Antibody design against a sigma24 family protein

The target is a DNA-directed RNA polymerase specialized sigma24 family protein from Leucobacter aridicollis, possibly a single domain of it.

Target sequence: MVLVPRAADGDEDALRALIVQHAPTMRALARRLMATDCEVDRVVRQAFMIVLTSLDGGEDDARGLKMKLLQHTCRESLARNSYLDVLKRREDGYRYNECS

Starting antibody Fv, with each chain numbered sequentially: VH: QVQLTESGPGLVAPSQSLSITCTVSGFSSNSGPLHWVRQPPGKGLEWLVVIKYSDAKFYNSALKSRLSISKDNSKSQVFLKMNSLQTDDTAMYYCAREQDNVYWGQGTTLTVSS VL: DIELTQSPATLSVTPGDSVSLSCRASQSISPILHWYQQKSHESPRLLIKYANMLISGIPSRFSGSGSGTDFTLSINSVETEDFGMYFCQQVLRYPYTFGGGTKLEIK

Here is the predicted structure of the unmutated complex.
């Protein structure tokens, strides 16, 4: 609770603490949806960026934070898989080292 | 259902100050960051400032010395003040409130002219 | 400040065409980019949040993609009501910034 208002105002220690607190659960969810640990880390990072940059400092932020983090973990995983499917079908896609 | 309405002076002489008000009305919560954005005629959008629910304020650094923002939650109003107006401050001024969507007012035109 | 460069400046198309609008950021902002539409004499309208999240009520012919510094708004089968200005906006770091816009106009 105290962490969320501090994080909303940009406190780096509070942001880091929220990441440490929530990342294991988000990774567990993403592992059900993504093929590699690199892709898991990608979608978890994106979910954190979306949710943590959107904090406003109201009490509703703290109440729903875990659920928002999990919802966005799922959304980012599904969007990433859809994007990867499009690249496979094109077969002319740009090739780069995704996570190695 | 949520509506934002800007009100301001319309025409102002150079070197004077702008004071404009954003009134938030409608059914539902009034929480969410509130932004001011301006658009010169025929040009793009320029973000000016945000005030968060926490009362934290973040200004466009290019304009920070001339801008201030405040709010009155009991009246659901947010106030923008800009000092030392010049002709290139002529623009449409919008307030916008960030929730699941971003809701914009219709804007209020400011003309800075002699 | 994070600069957003939109290209092309103008797209002239016939209704029914499919188009892609580009937004390039001066540094990585993934996925914290929004897309707006602005018709003549109207306020901006949010289309896409966070690069790829379609806003409720926006037609499914609109989609967003991209990551890092390169982002695309796609319109599948442009309709007559789609003509107007399109802006990208980053909301990762203050000051928030908009791209210069792409004008979508009838050919």
């Amino acid at each position: 609770m105290v962490l969320v208002p501090r994080a909303a105002d940009g406190d780096e220690d509070a942001l880091r603490a929220l990441i440490v607190q929530h990342a294991p659960t988000m990774r567990a969810l993403a592992r059900r949806l993504m093929a590699t640990d690199c892709e898991v880390d990608r979608v978890v990072r994106q979910a954190f960026m979306i949710v943590l940059t959107s904090l406003d400092g109201g009490e509703d932020d703290a109440r729903g934070l875990k659920m928002k983090l999990l919802q966005h973990t799922c959304r980012e995983s599904l969007a990433r898989n859809s994007y990867l499917d499009v690249l496979k079908r094109r077969e002319d896609g740009y090739r780069y080292n995704e996570c190695s | 259902q949520v509506q934002l309405t800007e009100s301001g002076p319309g025409l102002v002489a150079p070197s004077q100050s702008l004071s404009i008000t954003c009134t938030v009305s409608g059914f539902s919560s009034n929480s969410g960051p509130l932004h001011w954005v301006r658009q010169p005629p025929g040009k793009g959008l320029e973000w000016l400032v945000v005030i968060k629910y926490s009362d934290a304020k973040f200004y466009n650094s290019a304009l920070k010395s001339r801008l201030s923002i405040s709010k009155d939650n009991s009246k659901s109003q947010v106030f923008l003040k800009m000092n030392s107006l010049q002709t290139d401050d002529t623009a449409m001024y919008y307030c916008a409130r960030e929730q699941d969507n971003v809701y914009w007012g219709q804007g209020t035109t400011l003309t800075v002219s002699s | 400040d994070i600069e957003l460069t939109q290209s092309p400046a103008t797209l002239s198309v016939t209704p029914g065409d499919s188009v892609s609008l580009s937004c390039r950021a001066s540094q990585s902002i993934s996925p914290i980019l929004h897309w707006y539409q602005q018709k003549s004499h109207e306020s901006p309208r949010l289309l896409i949040k966070y690069a790829n999240m379609l806003i409720s009520g926006i037609p499914s012919r609109f989609s967003g993609s991209g990551s890092g510094t390169d982002f695309t708004l796609s319109i599948n089968s442009v309709e007559t009501e789609d003509f107007g200005m399109y802006f990208c906006q980053q909301v990762l770091r203050y000051p928030y910034t908009f791209g210069g816009g792409t004008k979508l106009e009838i050919k």

All structures and binding effects here are model predictions, and experiments might show something different.

The first candidate makes the swap light-chain Y50A, and predicted binding is far weaker. In the starting design, our template, Tyr50 of CDR-L2 rests against Ile50 on a target helix. With alanine there, the model cannot place the antibody reliably. The large ring probably provides nonpolar cover that a methyl group cannot.

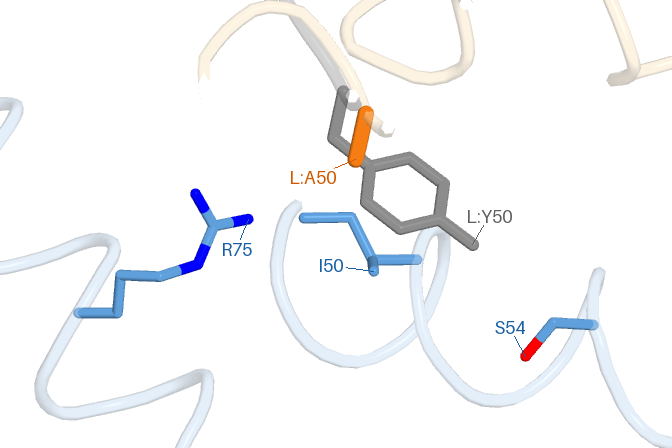
Light-chain Y50A near target Ile50, Ser54 and Arg75, with the old side chain gray, the new one orange and target residues blue. Here and below, any dashes link polar atoms that lie close in one sampled model; a bond that most other predictions lack is treated as absent in the text.

Next come heavy-chain Q99S and light-chain N52D, a pair that ranks far worse. Gln99 in CDR-H3 has no consistent target contact, while Asn52 in CDR-L2 only grazes the target's Glu76 and Ala79. The candidate has no dependable binding geometry. An aspartate near Glu76 might be repelled, but these sparse contacts do not settle which swap matters.

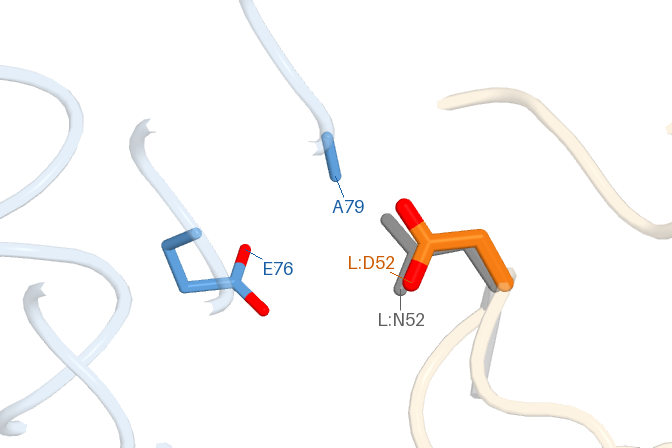
Light-chain N52D, laid onto the template's pose, beside target Glu76 and Ala79.

With heavy-chain Y53K and S54V, both in CDR-H2, the antibody is expected to be a weaker binder. Tyr53 lies against Asp56 and Gly58 in a target loop. Lysine keeps the backbone hydrogen bond to Asp56 and the contact with Gly58, but no longer nestles against Asp56. Ser54 hydrogen-bonds to the target's Asp9 and to the backbone of Asp56, whereas valine merely leans on Pro5 and Gly57. Losing these polar links is a plausible cost, though the lysine may contribute too.

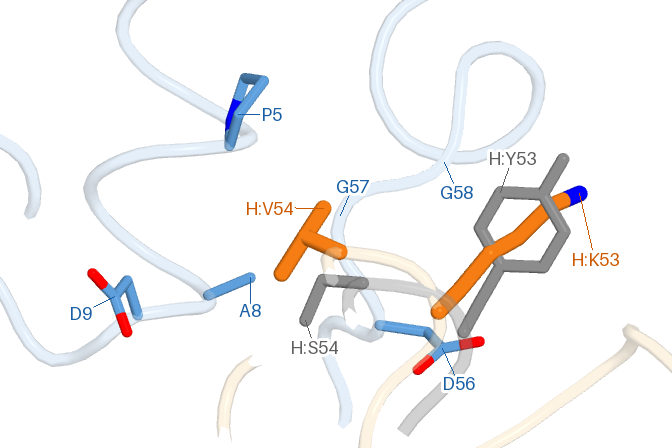
Heavy-chain Y53K and S54V among target Pro5, Asp9, Asp56, Gly57 and Gly58.

Light-chain S30V with Y50N gives a candidate that is much less likely to bind, by the model. Ser30 in CDR-L1 brushes the target's Gln46 and Met49, and Tyr50 covers its Ile50. After the swaps, the docking is uncertain. Losing the ring could suffice, as with alanine, so we learn little about valine.

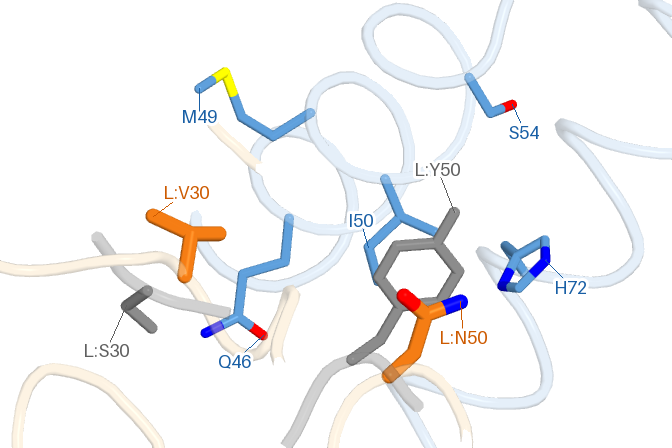
Light-chain S30V and Y50N near target Gln46, Met49 and Ile50.

Swapping in heavy-chain P33L and K52A makes predicted binding much weaker. Pro33 in CDR-H1 and Lys52 in CDR-H2 both press against the target's Asp56, and the lysine also hydrogen-bonds to the backbone of its Ala8 and Leu55. No reliable complex emerges. Alanine has no amino group to offer those backbone oxygens, and leucine may reshape CDR-H1, so either swap could be responsible.

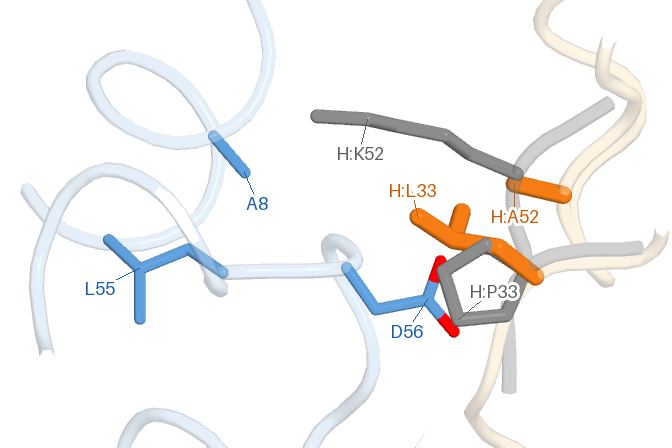
Heavy-chain P33L and K52A, laid onto the template's pose, with target Ala8, Leu55 and Asp56.

The candidate carrying heavy-chain E98Q and light-chain P31A ranks far worse. Glu98 in CDR-H3 makes no lasting contact with the target, but Pro31 in CDR-L1 sits against Gln46, Met49 and Ile50 of the target helix. The model now finds no convincing placement. Proline offers both a compact nonpolar surface and a stiff backbone, making its loss the more obvious suspect, although Glu98 could matter indirectly.

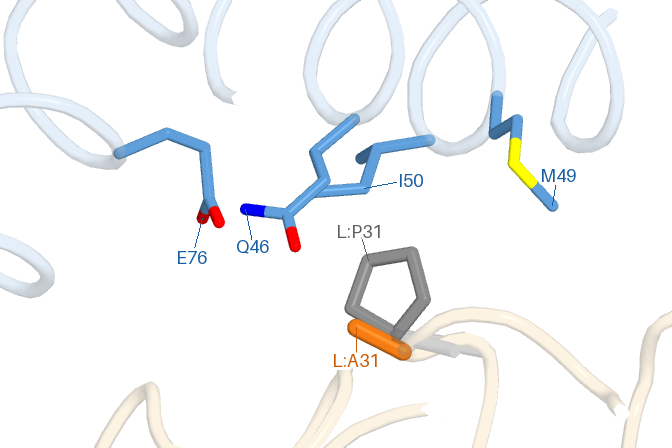
Light-chain P31A, laid onto the template's pose, facing target Gln46, Met49 and Ile50.

A much weaker binder is expected from light-chain P31S with Y50F. Both original residues touch the target's Ile50, and without them the antibody's position is unresolved. Serine is polar and more flexible than proline, while phenylalanine lacks only tyrosine's hydroxyl. Because they change together, we cannot say that the hydroxyl is needed.

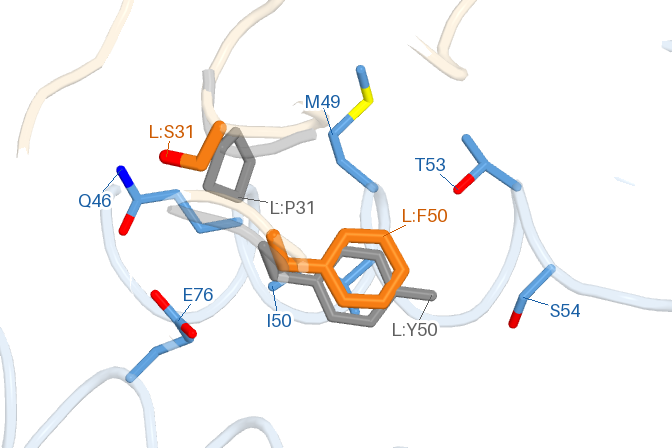
Light-chain P31S and Y50F around target Gln46, Met49 and Ile50.

Heavy-chain Y53H together with light-chain S30N makes predicted binding stronger. Histidine preserves what tyrosine does, hydrogen-bonding through its backbone to the target's Asp56 and lying against Asp56 and Gly58. Asparagine reaches farther than serine and turns a glancing contact into a hydrogen bond with the target's Gln46. Amides pair well because each can donate and accept, so this bond may explain the gain, though neither swap is tested alone. Both enter the template.

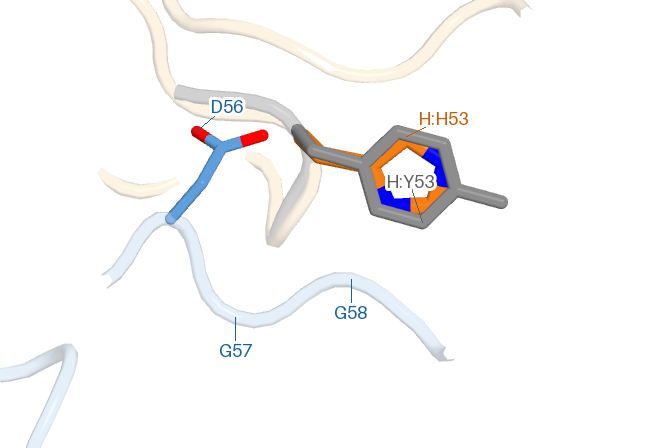
Heavy-chain Y53H against target Asp56, Gly57 and Gly58.

Heavy-chain G32R leaves the antibody less likely to bind, by the model. Gly32 in CDR-H1 hydrogen-bonds through its backbone to the target's Asp56. Arginine instead forms a salt bridge with the target's Glu59, to which heavy-chain Ser31 also gains a hydrogen bond. Meanwhile, heavy-chain Pro33 and Lys52 lose their contact with Asp56, and Lys52 loses its bond to the target's Leu55. The new salt bridge apparently cannot repay a loosened hold on this loop.

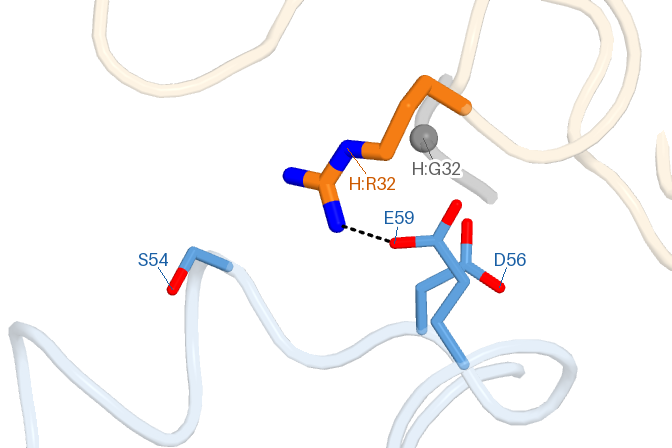
Heavy-chain G32R near target Ser54, Asp56 and Glu59.

The pair light-chain I32L and V91T ranks better. Ile32 in CDR-L1 contacts the target's Met49 and Ile50, and leucine keeps both while also reaching Thr53. At position 91 in CDR-L3, valine and threonine alike only skim that same Thr53. Light-chain Met53 loses contact with the target's His72, and light-chain Leu92 with its Met49. Leucine, branching farther from the backbone, may fit the helix better, but threonine's share is unknown. Both swaps are carried forward.

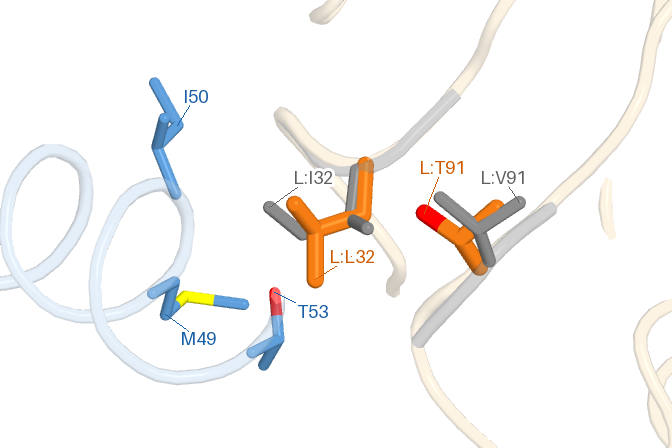
Light-chain I32L and V91T beside target Met49, Ile50 and Thr53.

With heavy-chain S54R alone, the antibody is expected to be a stronger binder. Serine's hydrogen bonds to the target's Asp9 and Asp56 give way to a salt bridge with Asp9 and contact with Pro5. Nearby, heavy-chain His53 gains contact with the target's Gly57, and heavy-chain Ala56 with Asp9. Arginine seems to suit this spot because its long stem can lie against proline while its charged tip meets the carboxylate. It joins the template.

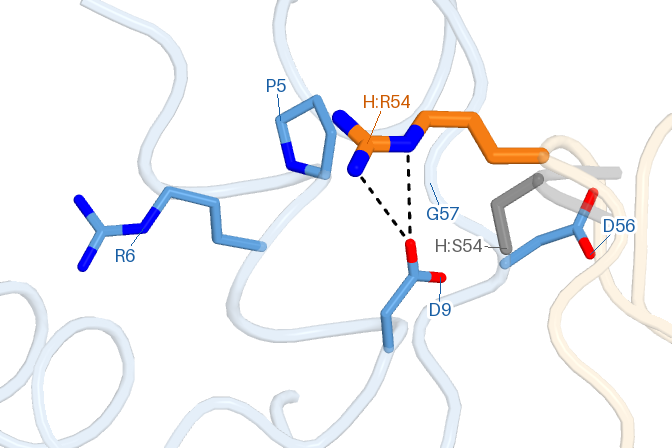
Heavy-chain S54R with target Pro5, Arg6, Asp9, Asp56 and Gly57.

Combining heavy-chain R54L with light-chain L32Y makes predicted binding far weaker. The template has Arg54 paired with the target's Asp9 and Leu32 fitted against its Met49, Ile50 and Thr53, whereas this candidate cannot be docked with any certainty. Leucine cannot form the salt bridge, and tyrosine may be too bulky for the helix face. Their effects cannot be separated.

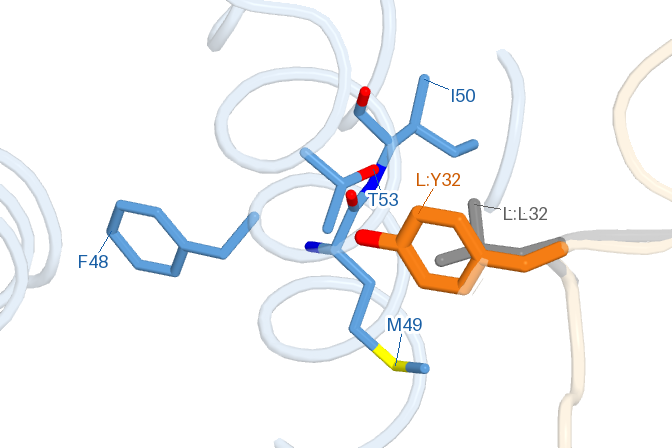
Light-chain L32Y, laid onto the template's pose, near target Met49, Ile50 and Thr53.

Heavy-chain H53E plus light-chain Y50H ranks worse. Glutamate retains histidine's backbone hydrogen bonds to the target's Asp56 and its contacts from Asp56 to Gly58, but brings a negative charge close to that aspartate. Light-chain Tyr50, which in this template touches the target's His72 as well as Ile50, becomes a smaller ring that reaches only Ile50. Repulsion and reduced coverage may both contribute.

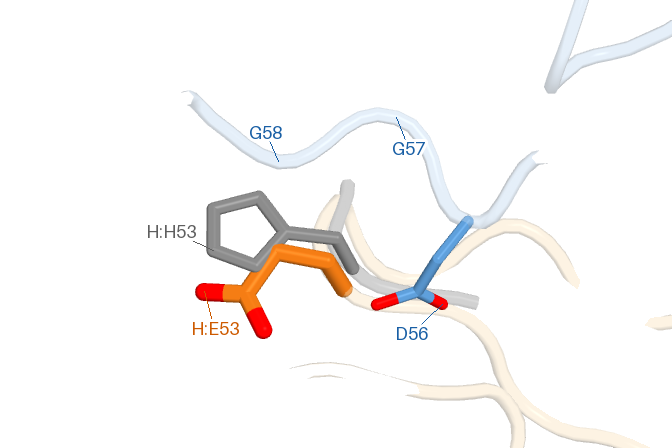
Heavy-chain H53E alongside target Asp56, Gly57 and Gly58.

By the model, heavy-chain G32L with R54I is much less likely to bind. Gly32 and Arg54 engage the target's Asp56 and Asp9, respectively, and their replacement leaves no trustworthy pose. Leucine may crowd the close backbone approach that glycine allows. Isoleucine, like valine and leucine before it at position 54, offers Asp9 no polar partner. Either could account for the result.

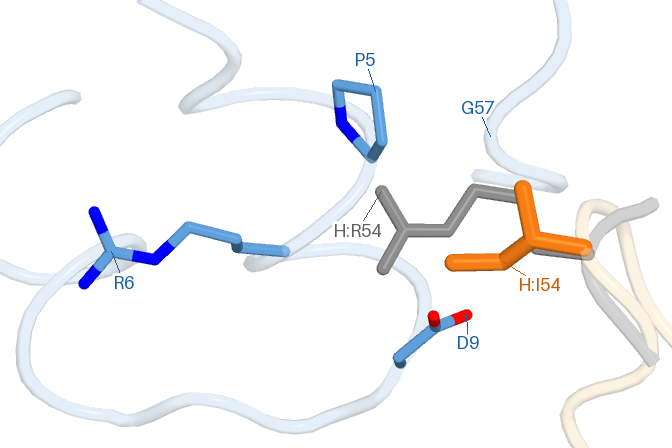
Heavy-chain R54I, laid onto the template's pose, near target Pro5, Arg6 and Asp9.

Predicted binding is weaker with the single swap light-chain P31L. Proline touches the target's Gln46, Met49 and Ile50, but leucine keeps only Gln46. Its neighbor, light-chain Asn30, gains contact with Met49 and loses the hydrogen bond to Gln46. A larger hydrophobic residue thus reaches less of the helix, suggesting that proline's shape and rigidity matter here.

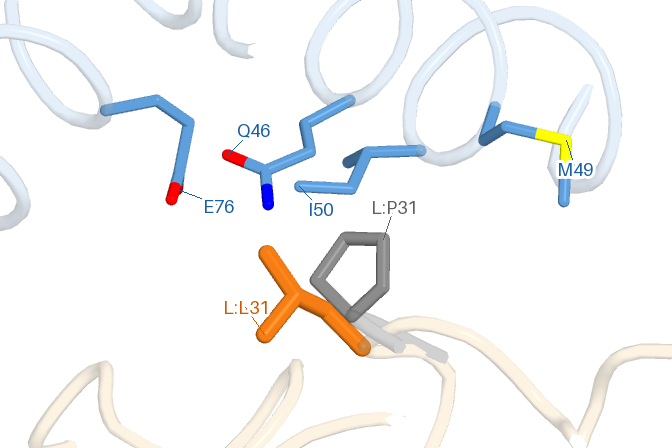
Light-chain P31L facing target Gln46, Met49 and Ile50.

The candidate with heavy-chain G32A and light-chain Y50M ranks far worse. In the template, Gly32 bonds to the target's Asp56 and Tyr50 spans its Ile50 and His72. After the swaps, the model settles on no clear arrangement. Even a methyl group may disturb the glycine position, and flexible methionine may be a poor substitute for a flat ring, but the pairing leaves the cause open.

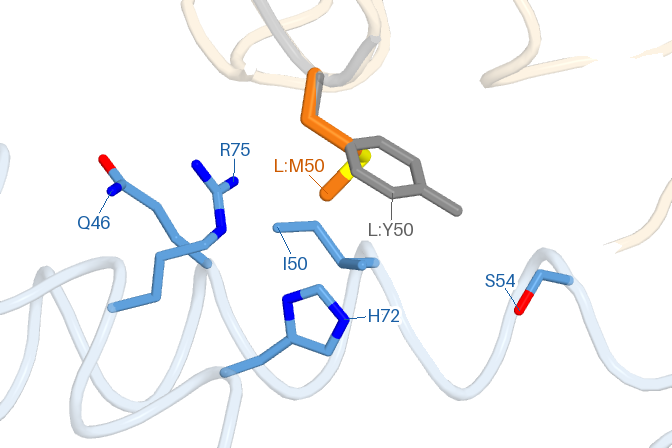
Light-chain Y50M, laid onto the template's pose, near target Ile50, His72 and Arg75.

The best design overall is therefore the template with heavy-chain Y53H and S54R and light-chain S30N, I32L and V91T. It ranks far better than the starting antibody, and the model is confident in its interface.

Final sequence: VH: QVQLTESGPGLVAPSQSLSITCTVSGFSSNSGPLHWVRQPPGKGLEWLVVIKHRDAKFYNSALKSRLSISKDNSKSQVFLKMNSLQTDDTAMYYCAREQDNVYWGQGTTLTVSS VL: DIELTQSPATLSVTPGDSVSLSCRASQSINPLLHWYQQKSHESPRLLIKYANMLISGIPSRFSGSGSGTDFTLSINSVETEDFGMYFCQQTLRYPYTFGGGTKLEIK

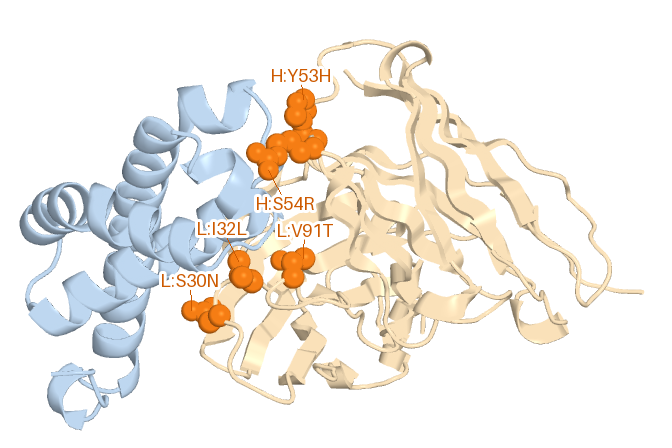
The whole final complex, with the target pale blue, the antibody pale orange and side chains that differ from the start shown as orange spheres.

The predictions favor a binder that holds two neighboring regions of this target. On the heavy-chain side, the target's Leu55 to Gly58 loop calls for close backbone contact, supplied by Gly32, Pro33 and a ring at position 53, here histidine. Heavy-chain Lys52 donates hydrogen bonds to the backbone of the target's Ala8 and Leu55. Heavy-chain position 54 does best with arginine, whose length and positive charge suit the target's Pro5 and Asp9.

On the light-chain side, the predictions favor closely fitting nonpolar groups around the target's Met49 and Ile50: proline at 31, leucine at 32 and tyrosine at 50. Polar partners border this patch, with light-chain Asn30 bonding to the target's Gln46 and, in the final complex, light-chain Asn52 bonding to its Arg75, which light-chain Met53 also touches.

The clearest things to avoid, each shown by a single swap, are stripping the ring from light-chain Tyr50, replacing light-chain Pro31 with leucine and putting arginine at heavy-chain Gly32. Paired swaps argue more tentatively against nonpolar residues facing the target's Asp9, acidic residues beside its Asp56 or Glu76, and extra bulk at light-chain position 32. New contacts appear to help most when the hold on the target's Asp56 loop and Ile50 helix is preserved.